# Reshaping a minibinder against Clp protease

The target is Clp protease from Micrococcales, possibly a single domain of it: MFEKFAKDAREAVVRAQDEGRALGADRIGTEHVLLGMVRTPDTVAARALERLGLHHAEVLATVRTLPAHAIDADALAGVGIDLDAVRAQVEASFGPGALDTPPPTRGSTGHLPFEPASKKLLEIALREAVRCKHRRIDTGHLLLAVARLDDTTAYRVLSSLGVGPAAVRESVTAVWADVPVG

The starting design is a 91-residue minibinder: SADELFNRFILAGLSEEDYVGGLALHMAMKMPLPSEEEVEELEEELTPEDIAEARRILDRLMPGLSPEEREEMLRRMMKLMRELKREEAAQ

A model of the two together, with the target as the first chain:
Amino acid sequence: MFEKFAKDAREAVVRAQDEGRALGADRIGTEHVLLGMVRTPDTVAARALERLGLHHAEVLATVRTLPAHAIDADALAGVGIDLDAVRAQVEASFGPGALDTPPPTRGSTGHLPFEPASKKLLEIALREAVRCKHRRIDTGHLLLAVARLDDTTAYRVLSSLGVGPAAVRESVTAVWADVPVG
Amino acid sequence: SADELFNRFILAGLSEEDYVGGLALHMAMKMPLPSEEEVEELEEELTPEDIAEARRILDRLMPGLSPEEREEMLRRMMKLMRELKREEAAQ
Repeated sequence: MFEKFAKDAREAVVRAQDEGRALGADRIGTEHVLLGMVRTPDTVAARALERLGLHHAEVLATVRTLPAHAIDADALAGVGIDLDAVRAQVEASFGPGALDTPPPTRGSTGHLPFEPASKKLLEIALREAVRCKHRRIDTGHLLLAVARLDDTTAYRVLSSLGVGPAAVRESVTAVWADVPVG
Repeated sequence: SADELFNRFILAGLSEEDYVGGLALHMAMKMPLPSEEEVEELEEELTPEDIAEARRILDRLMPGLSPEEREEMLRRMMKLMRELKREEAAQ
């Protein structure tokens, strides 16, 4: 039943860590997974967006202009860090502005935790591969999963670029038809 | 522990098979435990090879479970596998 993550999908998940770090994130959001999917031009997702006139640079620029995360207690509780409490303690001890040159964020020594929505993205990609009767999960399935999750930052990024679910599905299907992925 | 399994598997760069197996276990851990009636239906709908695959994944990635915990996880995996088979058929 379950085959394998294709090389491009596995590498996209790995690159999401690098994309998050480059943007100063302390958690891996769906926008970082999207950036990882299209980091190189050879992935199914990158080729699908290229058919729509978009590349990693346009996606990155859009991610930088949207609120990266709505900071909330549930997201921060997942990493065990309460930034408001830490700030209050330091400022109570050392005065206002003591964190203007802060040390590196905790949890940057290795892998950043994935947001719940990013985990759901991977689950939906597996379901998309099963629905398509594909033996491997590739970045096309990841991109289709983004198109299904309309309450995520990655979805908002694509929508802001004028890319909706129908366009995603048509473009991914076209990429799969042009070159066999595996 | 579902979050721990996700982090261990997806972030650690295990084999391609362990990626999918770990993701499946993560999904299964979130499913409710099926009733005994439902288990009978699962055993009729799934092939022996499906059940063997679920057992193999579970034994490889979660080797420290008690016999009871292992049986509960196997049933959750079977429920997931039936759900995925139905999605495949509905395409």

Every structure and every verdict on binding here comes from prediction, not measurement.

## Helix 5 and its neighbours

The first candidate combines Leu11→Arg, Met27→Gln and Leu84→Thr. Compared with the starting design, it shows a large loss of predicted affinity. Originally, binder Leu11 lies against target His111 and Phe114, Met27 against target Glu123 and Arg127, and Leu84 among target Met1, Phe2, Leu126, Arg127 and Val130. The variant cannot be placed reliably on the target. Losing hydrophobic contact is a plausible cause, though no single substitution can be blamed. The starting sequence remains the working design.

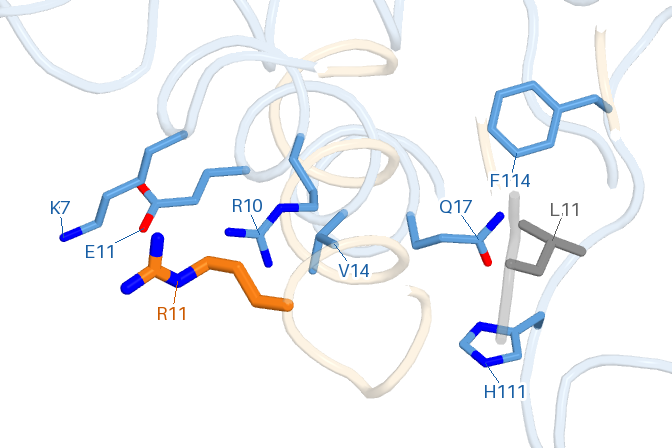
Leu11→Arg overlaid on the earlier pose near target His111 and Phe114, with the old side chain gray, the new one orange and target residues blue. Dashes in these pictures mark polar contacts in a single prediction; the discussion ignores those that don't recur across predictions.

With Glu87→Tyr in place, the binder is predicted to bind worse. Glu87, on helix 5, forms a salt bridge with target Arg127. The tyrosine's position is uncertain, but a neutral ring cannot supply that charge pairing, which may explain the loss. Glutamate stays.

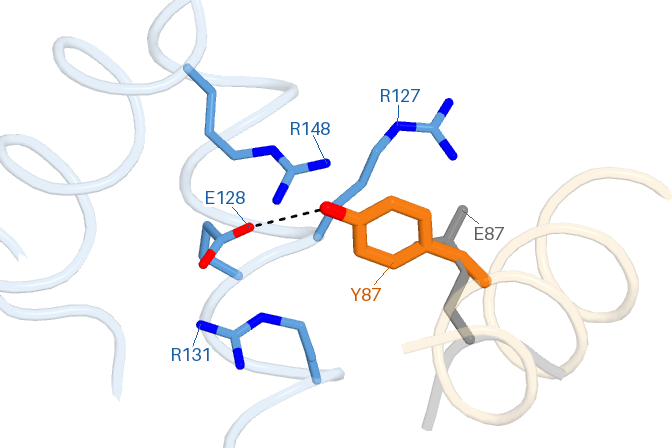
Glu87→Tyr beside target Arg127 and Arg131.

The expected effect of Leu80→Tyr is much weaker binding. Binder Leu80 only grazes target Arg127, and the variant has no dependable placement, so contacts explain little. Perhaps the larger ring disturbs how helix 5 sits. Leucine is kept.

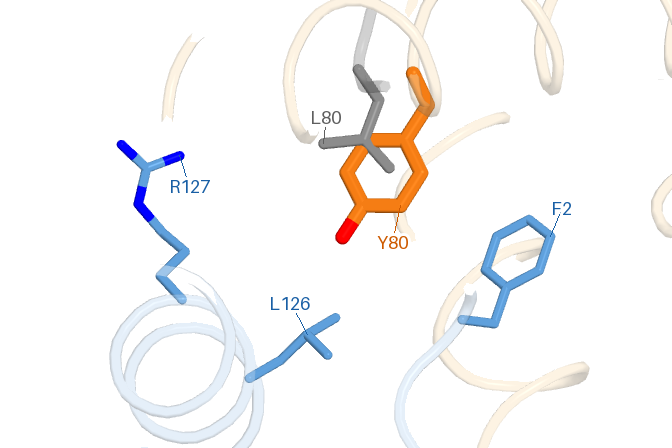
Leu80→Tyr near target Phe2, Leu126 and Arg127.

## Helices 1 and 2

The binder carrying Phe6→Met, Ala24→Ile and Lys30→Ile shows a steep drop in computed affinity against the working design. Binder Phe6 normally nestles among target Phe114, Lys119 and Leu122, while Ala24 meets target Phe2 and Lys30 pairs with target Glu123. The new contacts are unresolved. The missing ring, the added bulk or the lost charge could each contribute, and all three substitutions are dropped.

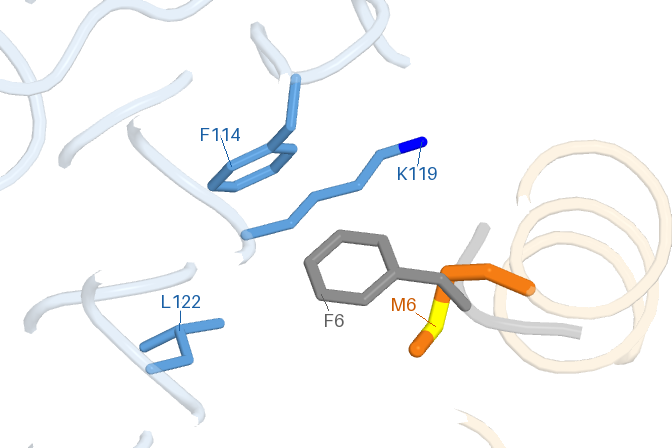
Phe6→Met overlaid on the earlier pose, with target Phe114, Lys119 and Leu122.

With Glu16→Trp, His26→Lys and Glu87→Gln, the binder is modelled to bind far worse. The two glutamates had formed salt bridges with target Arg10 and Arg127 respectively, and the histidine a hydrogen bond with target Glu123. No trustworthy complex emerges, possibly because both arginines lose an acidic partner. The candidate is set aside.

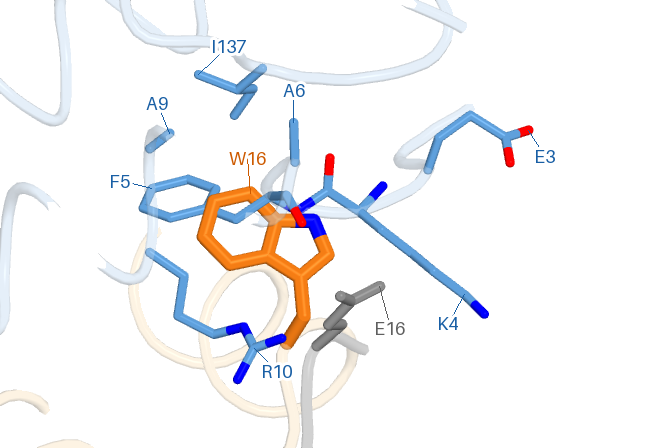
Glu16→Trp overlaid on the earlier pose, near target Lys4 and Arg10.

## A hydrophobic patch and the polar contacts

The predicted effect of Leu84→Tyr is that binding gets much weaker. Leucine occupies the largely greasy patch around target Phe2, Leu126 and Val130. The variant's placement is uncertain, but tyrosine may be too long, or too polar at its tip, for this site. Leu84 stays.

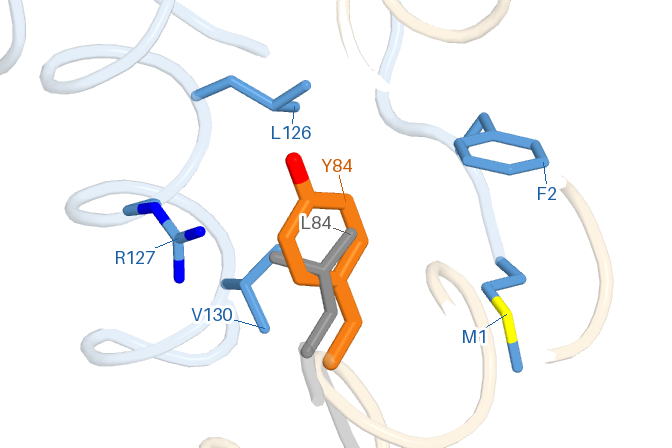
Leu84→Tyr among target Met1, Phe2, Leu126, Arg127 and Val130.

Relative to the working design, Asp3→Val with Glu87→Tyr brings a large loss of predicted affinity. The pair removes salt bridges to target Lys119 and Arg127, and no reliable arrangement replaces them. Because Glu87→Tyr alone costs less, binder Asp3 appears to make its own contribution. Both acids are retained.

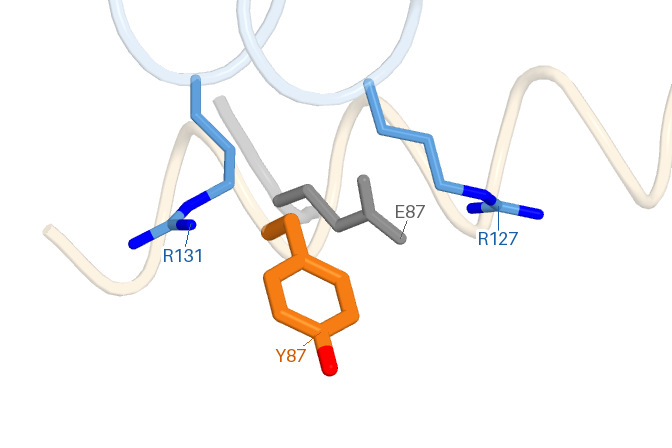
Glu87→Tyr overlaid on the earlier pose, beside target Arg127 and Arg131.

With Glu16→Val and Glu53→Phe, the binder is expected to bind far worse. Binder Glu16 rests against target Lys4 and pairs with target Arg10. Glu53, on helix 4, hydrogen-bonds to the backbone of target Met1 and Phe2. The new geometry is unclear, but neither hydrophobic side chain can make those polar bonds, a likely reason for the loss. Neither is kept.

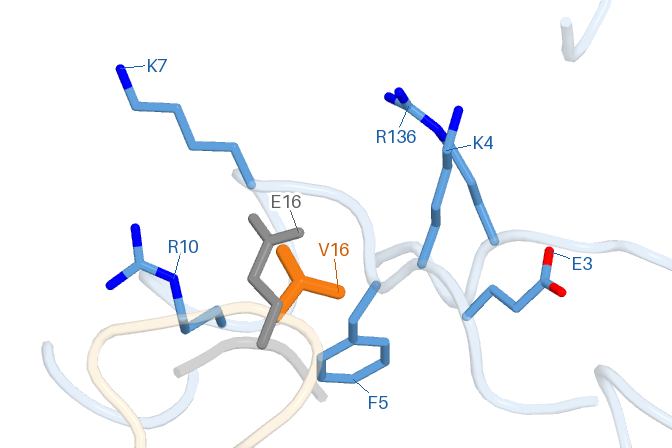
Glu16→Val near target Lys4, Arg10 and Arg136.

## Around target Phe5

The computed effect of Leu14→Pro with Val20→Ser is stronger binding. On helix 2, Val20 had leaned against target Phe2, Lys4 and Phe5. The smaller serine instead hydrogen-bonds to that Phe5's backbone, and binder Tyr19 gains contact with target Val13. A hydroxyl may suit this stretch of target loop better than a branched hydrocarbon. Binder position 14 makes no consistent target contact before or after, but proline could stiffen its loop, so the credit cannot be divided. Both substitutions enter the working design.

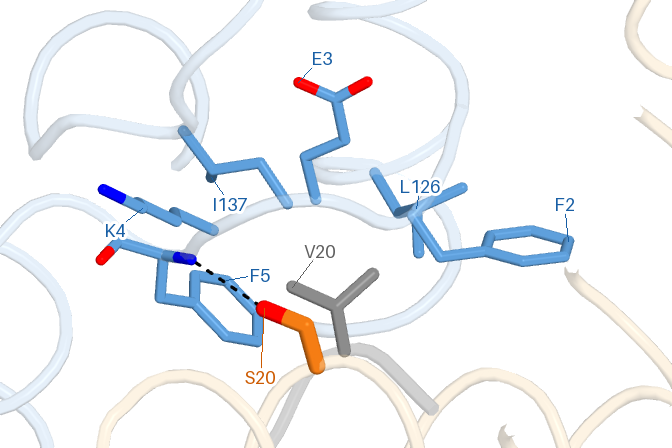
Val20→Ser beside target Phe2, Glu3, Lys4 and Phe5.

Compared with this new working design, the binder carrying Tyr19→Trp gains predicted affinity. Tryptophan preserves the tyrosine's contacts with target Phe5, Arg10 and Val13 and also reaches target Val14. Its broader ring system probably covers more of this hydrophobic surface. Trp19 is carried forward.

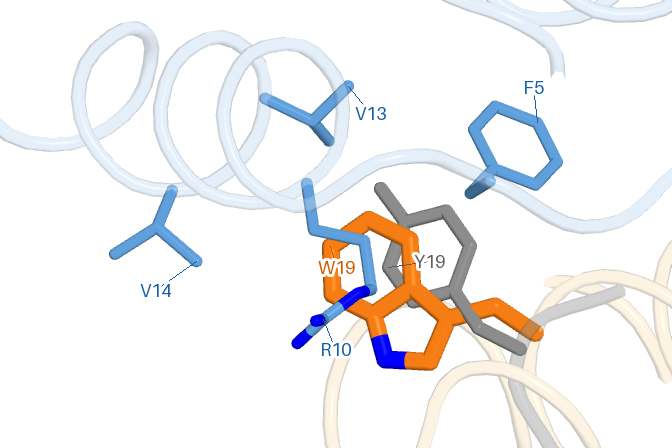
Tyr19→Trp with target Phe5, Arg10, Val13 and Val14.

## The binder's first loop and the target's N-terminus

With Leu11→His, Ala24→Ile and Lys85→Ile, the binder is predicted to bind worse. His11 still touches target His111 and Phe114, adds a hydrogen bond to the former and reaches target Gln17. Ile24 meets target Leu126 as well as Phe2, and Ile85 stays against target Met1.

Elsewhere, binder Ile10 gains contact with target Phe114, and Glu53 with target Phe2. However, binder Met77 and Leu80 lose that Phe2, and His26 no longer rests against target Glu123. Extra bulk at position 24 might displace its neighbours, though it is never tested alone. The working design is unchanged.

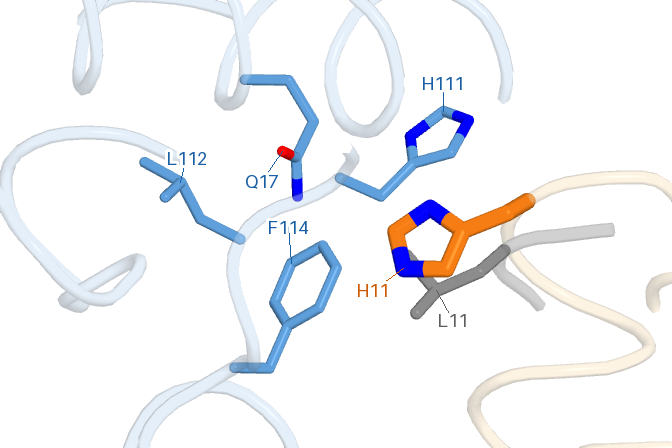
Leu11→His near target Gln17, His111 and Phe114.

The expected effect of Leu80→Tyr, Lys85→Tyr and Gln91→Thr is much weaker binding. Each new side chain keeps its predecessor's partner: target Phe2, Met1 and Arg131 respectively. Yet binder Leu84 loses contact with target Phe2, and binder Glu53 trades its hydrogen bond to that residue's backbone for simple packing. Tyr80 is a suspect, given its earlier result alone, but the others may contribute. None is adopted.

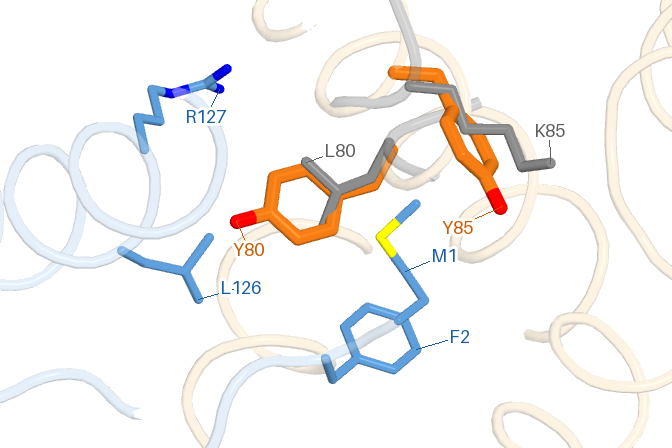
Leu80→Tyr and Lys85→Tyr with target Met1, Phe2, Leu126 and Arg127.

## Around target Phe114 and Leu122

The binder carrying Ile10→Phe, Leu11→Gln and Leu25→Ile shows higher modelled affinity than the working design. In the binder's first loop, Ile10 had only brushed target Val13 and Leu122, whereas phenylalanine settles against target Phe5 and Leu122. Gln11 keeps target His111 but gives up Phe114, and position 25 has no lasting target contact either way.

Binder Asn7 now meets target His111, Ala12 meets target Val14, and Glu88 makes a backbone hydrogen bond to target Lys133, although Glu53 loses its bond to target Phe2. Better hydrophobic filling by Phe10 is a reasonable explanation, but no candidate isolates it. All three substitutions join the working design.

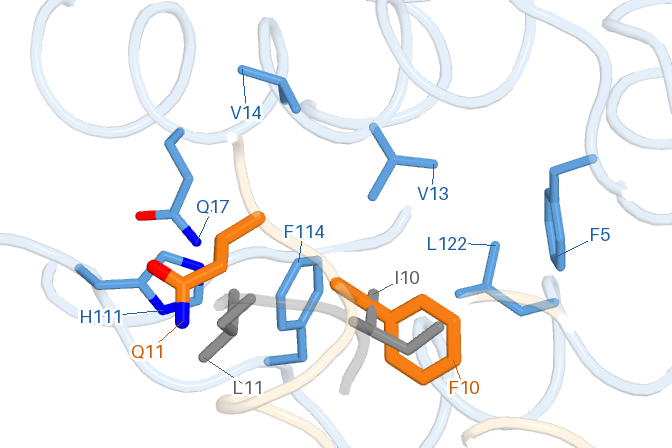
Ile10→Phe and Leu11→Gln near target Phe5, His111, Phe114 and Leu122.

With Asn7→Val, Phe10→Met and Trp19→Tyr, the binder is computed to bind far worse. Val7 leaves target His111 and only skims Phe114. Met10 retains target Leu122 but loses Phe5, and Tyr19 falls short of target Val13 and Val14. Binder Ala12 also loses that Val14, while Glu53 regains its bond to target Phe2. The result fits a preference for large aromatics at binder positions 10 and 19, though the individual costs are unknown. The substitutions are discarded.

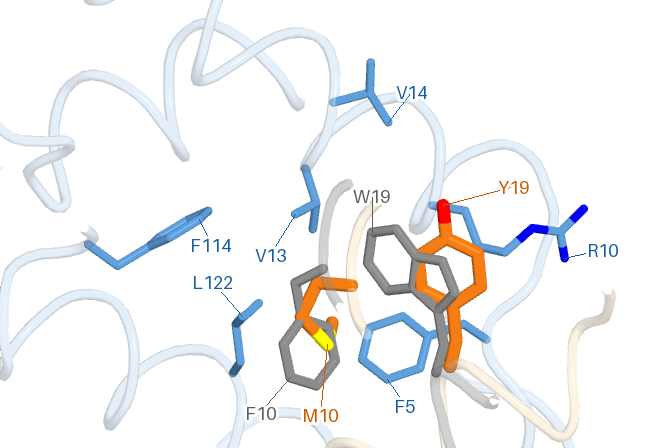
Trp19→Tyr and Phe10→Met with target Phe5, Val13, Val14 and Leu122.

Phe6→Trp is predicted to leave binding about the same. Both rings sit against target Phe114, Lys119 and Leu122, and binder Asn7 adds a hydrogen bond to target His111 without evident benefit. Unlike at position 19, tryptophan reaches no new partner, suggesting that phenylalanine already covers the useful surface. Phe6 stays.

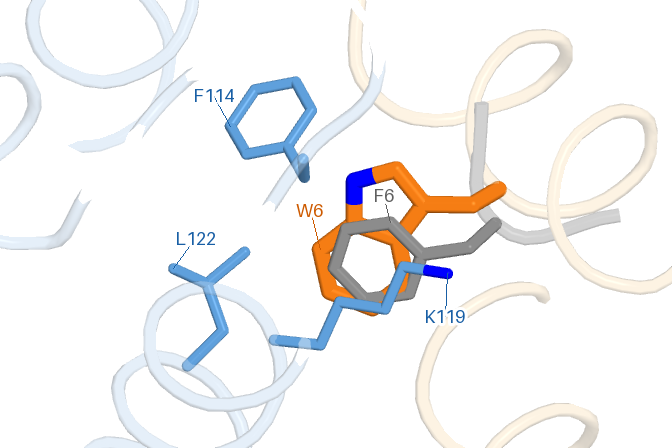
Phe6→Trp against target Phe114, Lys119 and Leu122.

## The whole interface

The best design carries Ile10→Phe, Leu11→Gln, Leu14→Pro, Tyr19→Trp, Val20→Ser and Leu25→Ile. It is predicted to bind far better than the start, with a confidently modelled interface.

Its sequence is: SADELFNRFFQAGPSEEDWSGGLAIHMAMKMPLPSEEEVEELEEELTPEDIAEARRILDRLMPGLSPEEREEMLRRMMKLMRELKREEAAQ

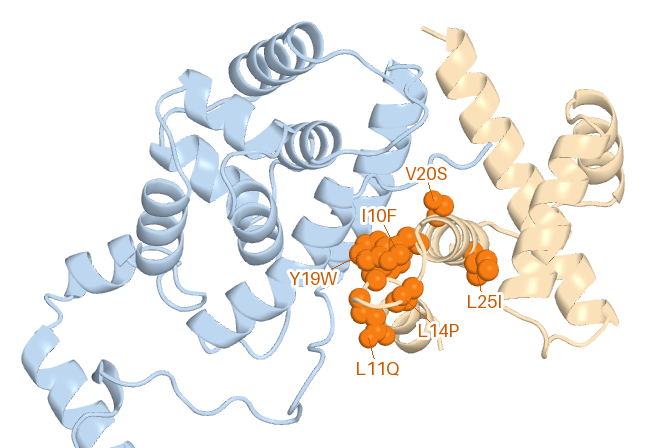
The final complex, with the target pale blue, the binder pale orange and side chains that differ from the start as orange spheres.

The predictions favor aromatic side chains over the target's Phe5, Val13, Val14, Phe114 and Leu122. That means tryptophan at binder position 19, phenylalanine or tryptophan at 6, and probably phenylalanine at 10, with the untested Leu23 alongside. A small polar residue appears to suit position 20, where serine bonds to the backbone of target Glu3 in the final model. Around target Phe2, they favor keeping binder Leu80 and Leu84 and, more tentatively, Ala24.

They also favor complementary polar partners: binder Asp3 for target Lys119, Glu16 for Arg10, Glu87 for Arg127, His26 and Lys30 for Glu123, and Glu53 for the N-terminal backbone. The evidence is most direct for Glu87 and Asp3. The changes to avoid, by these predictions, are stripping away those charges and putting tyrosine at binder position 80 or 84.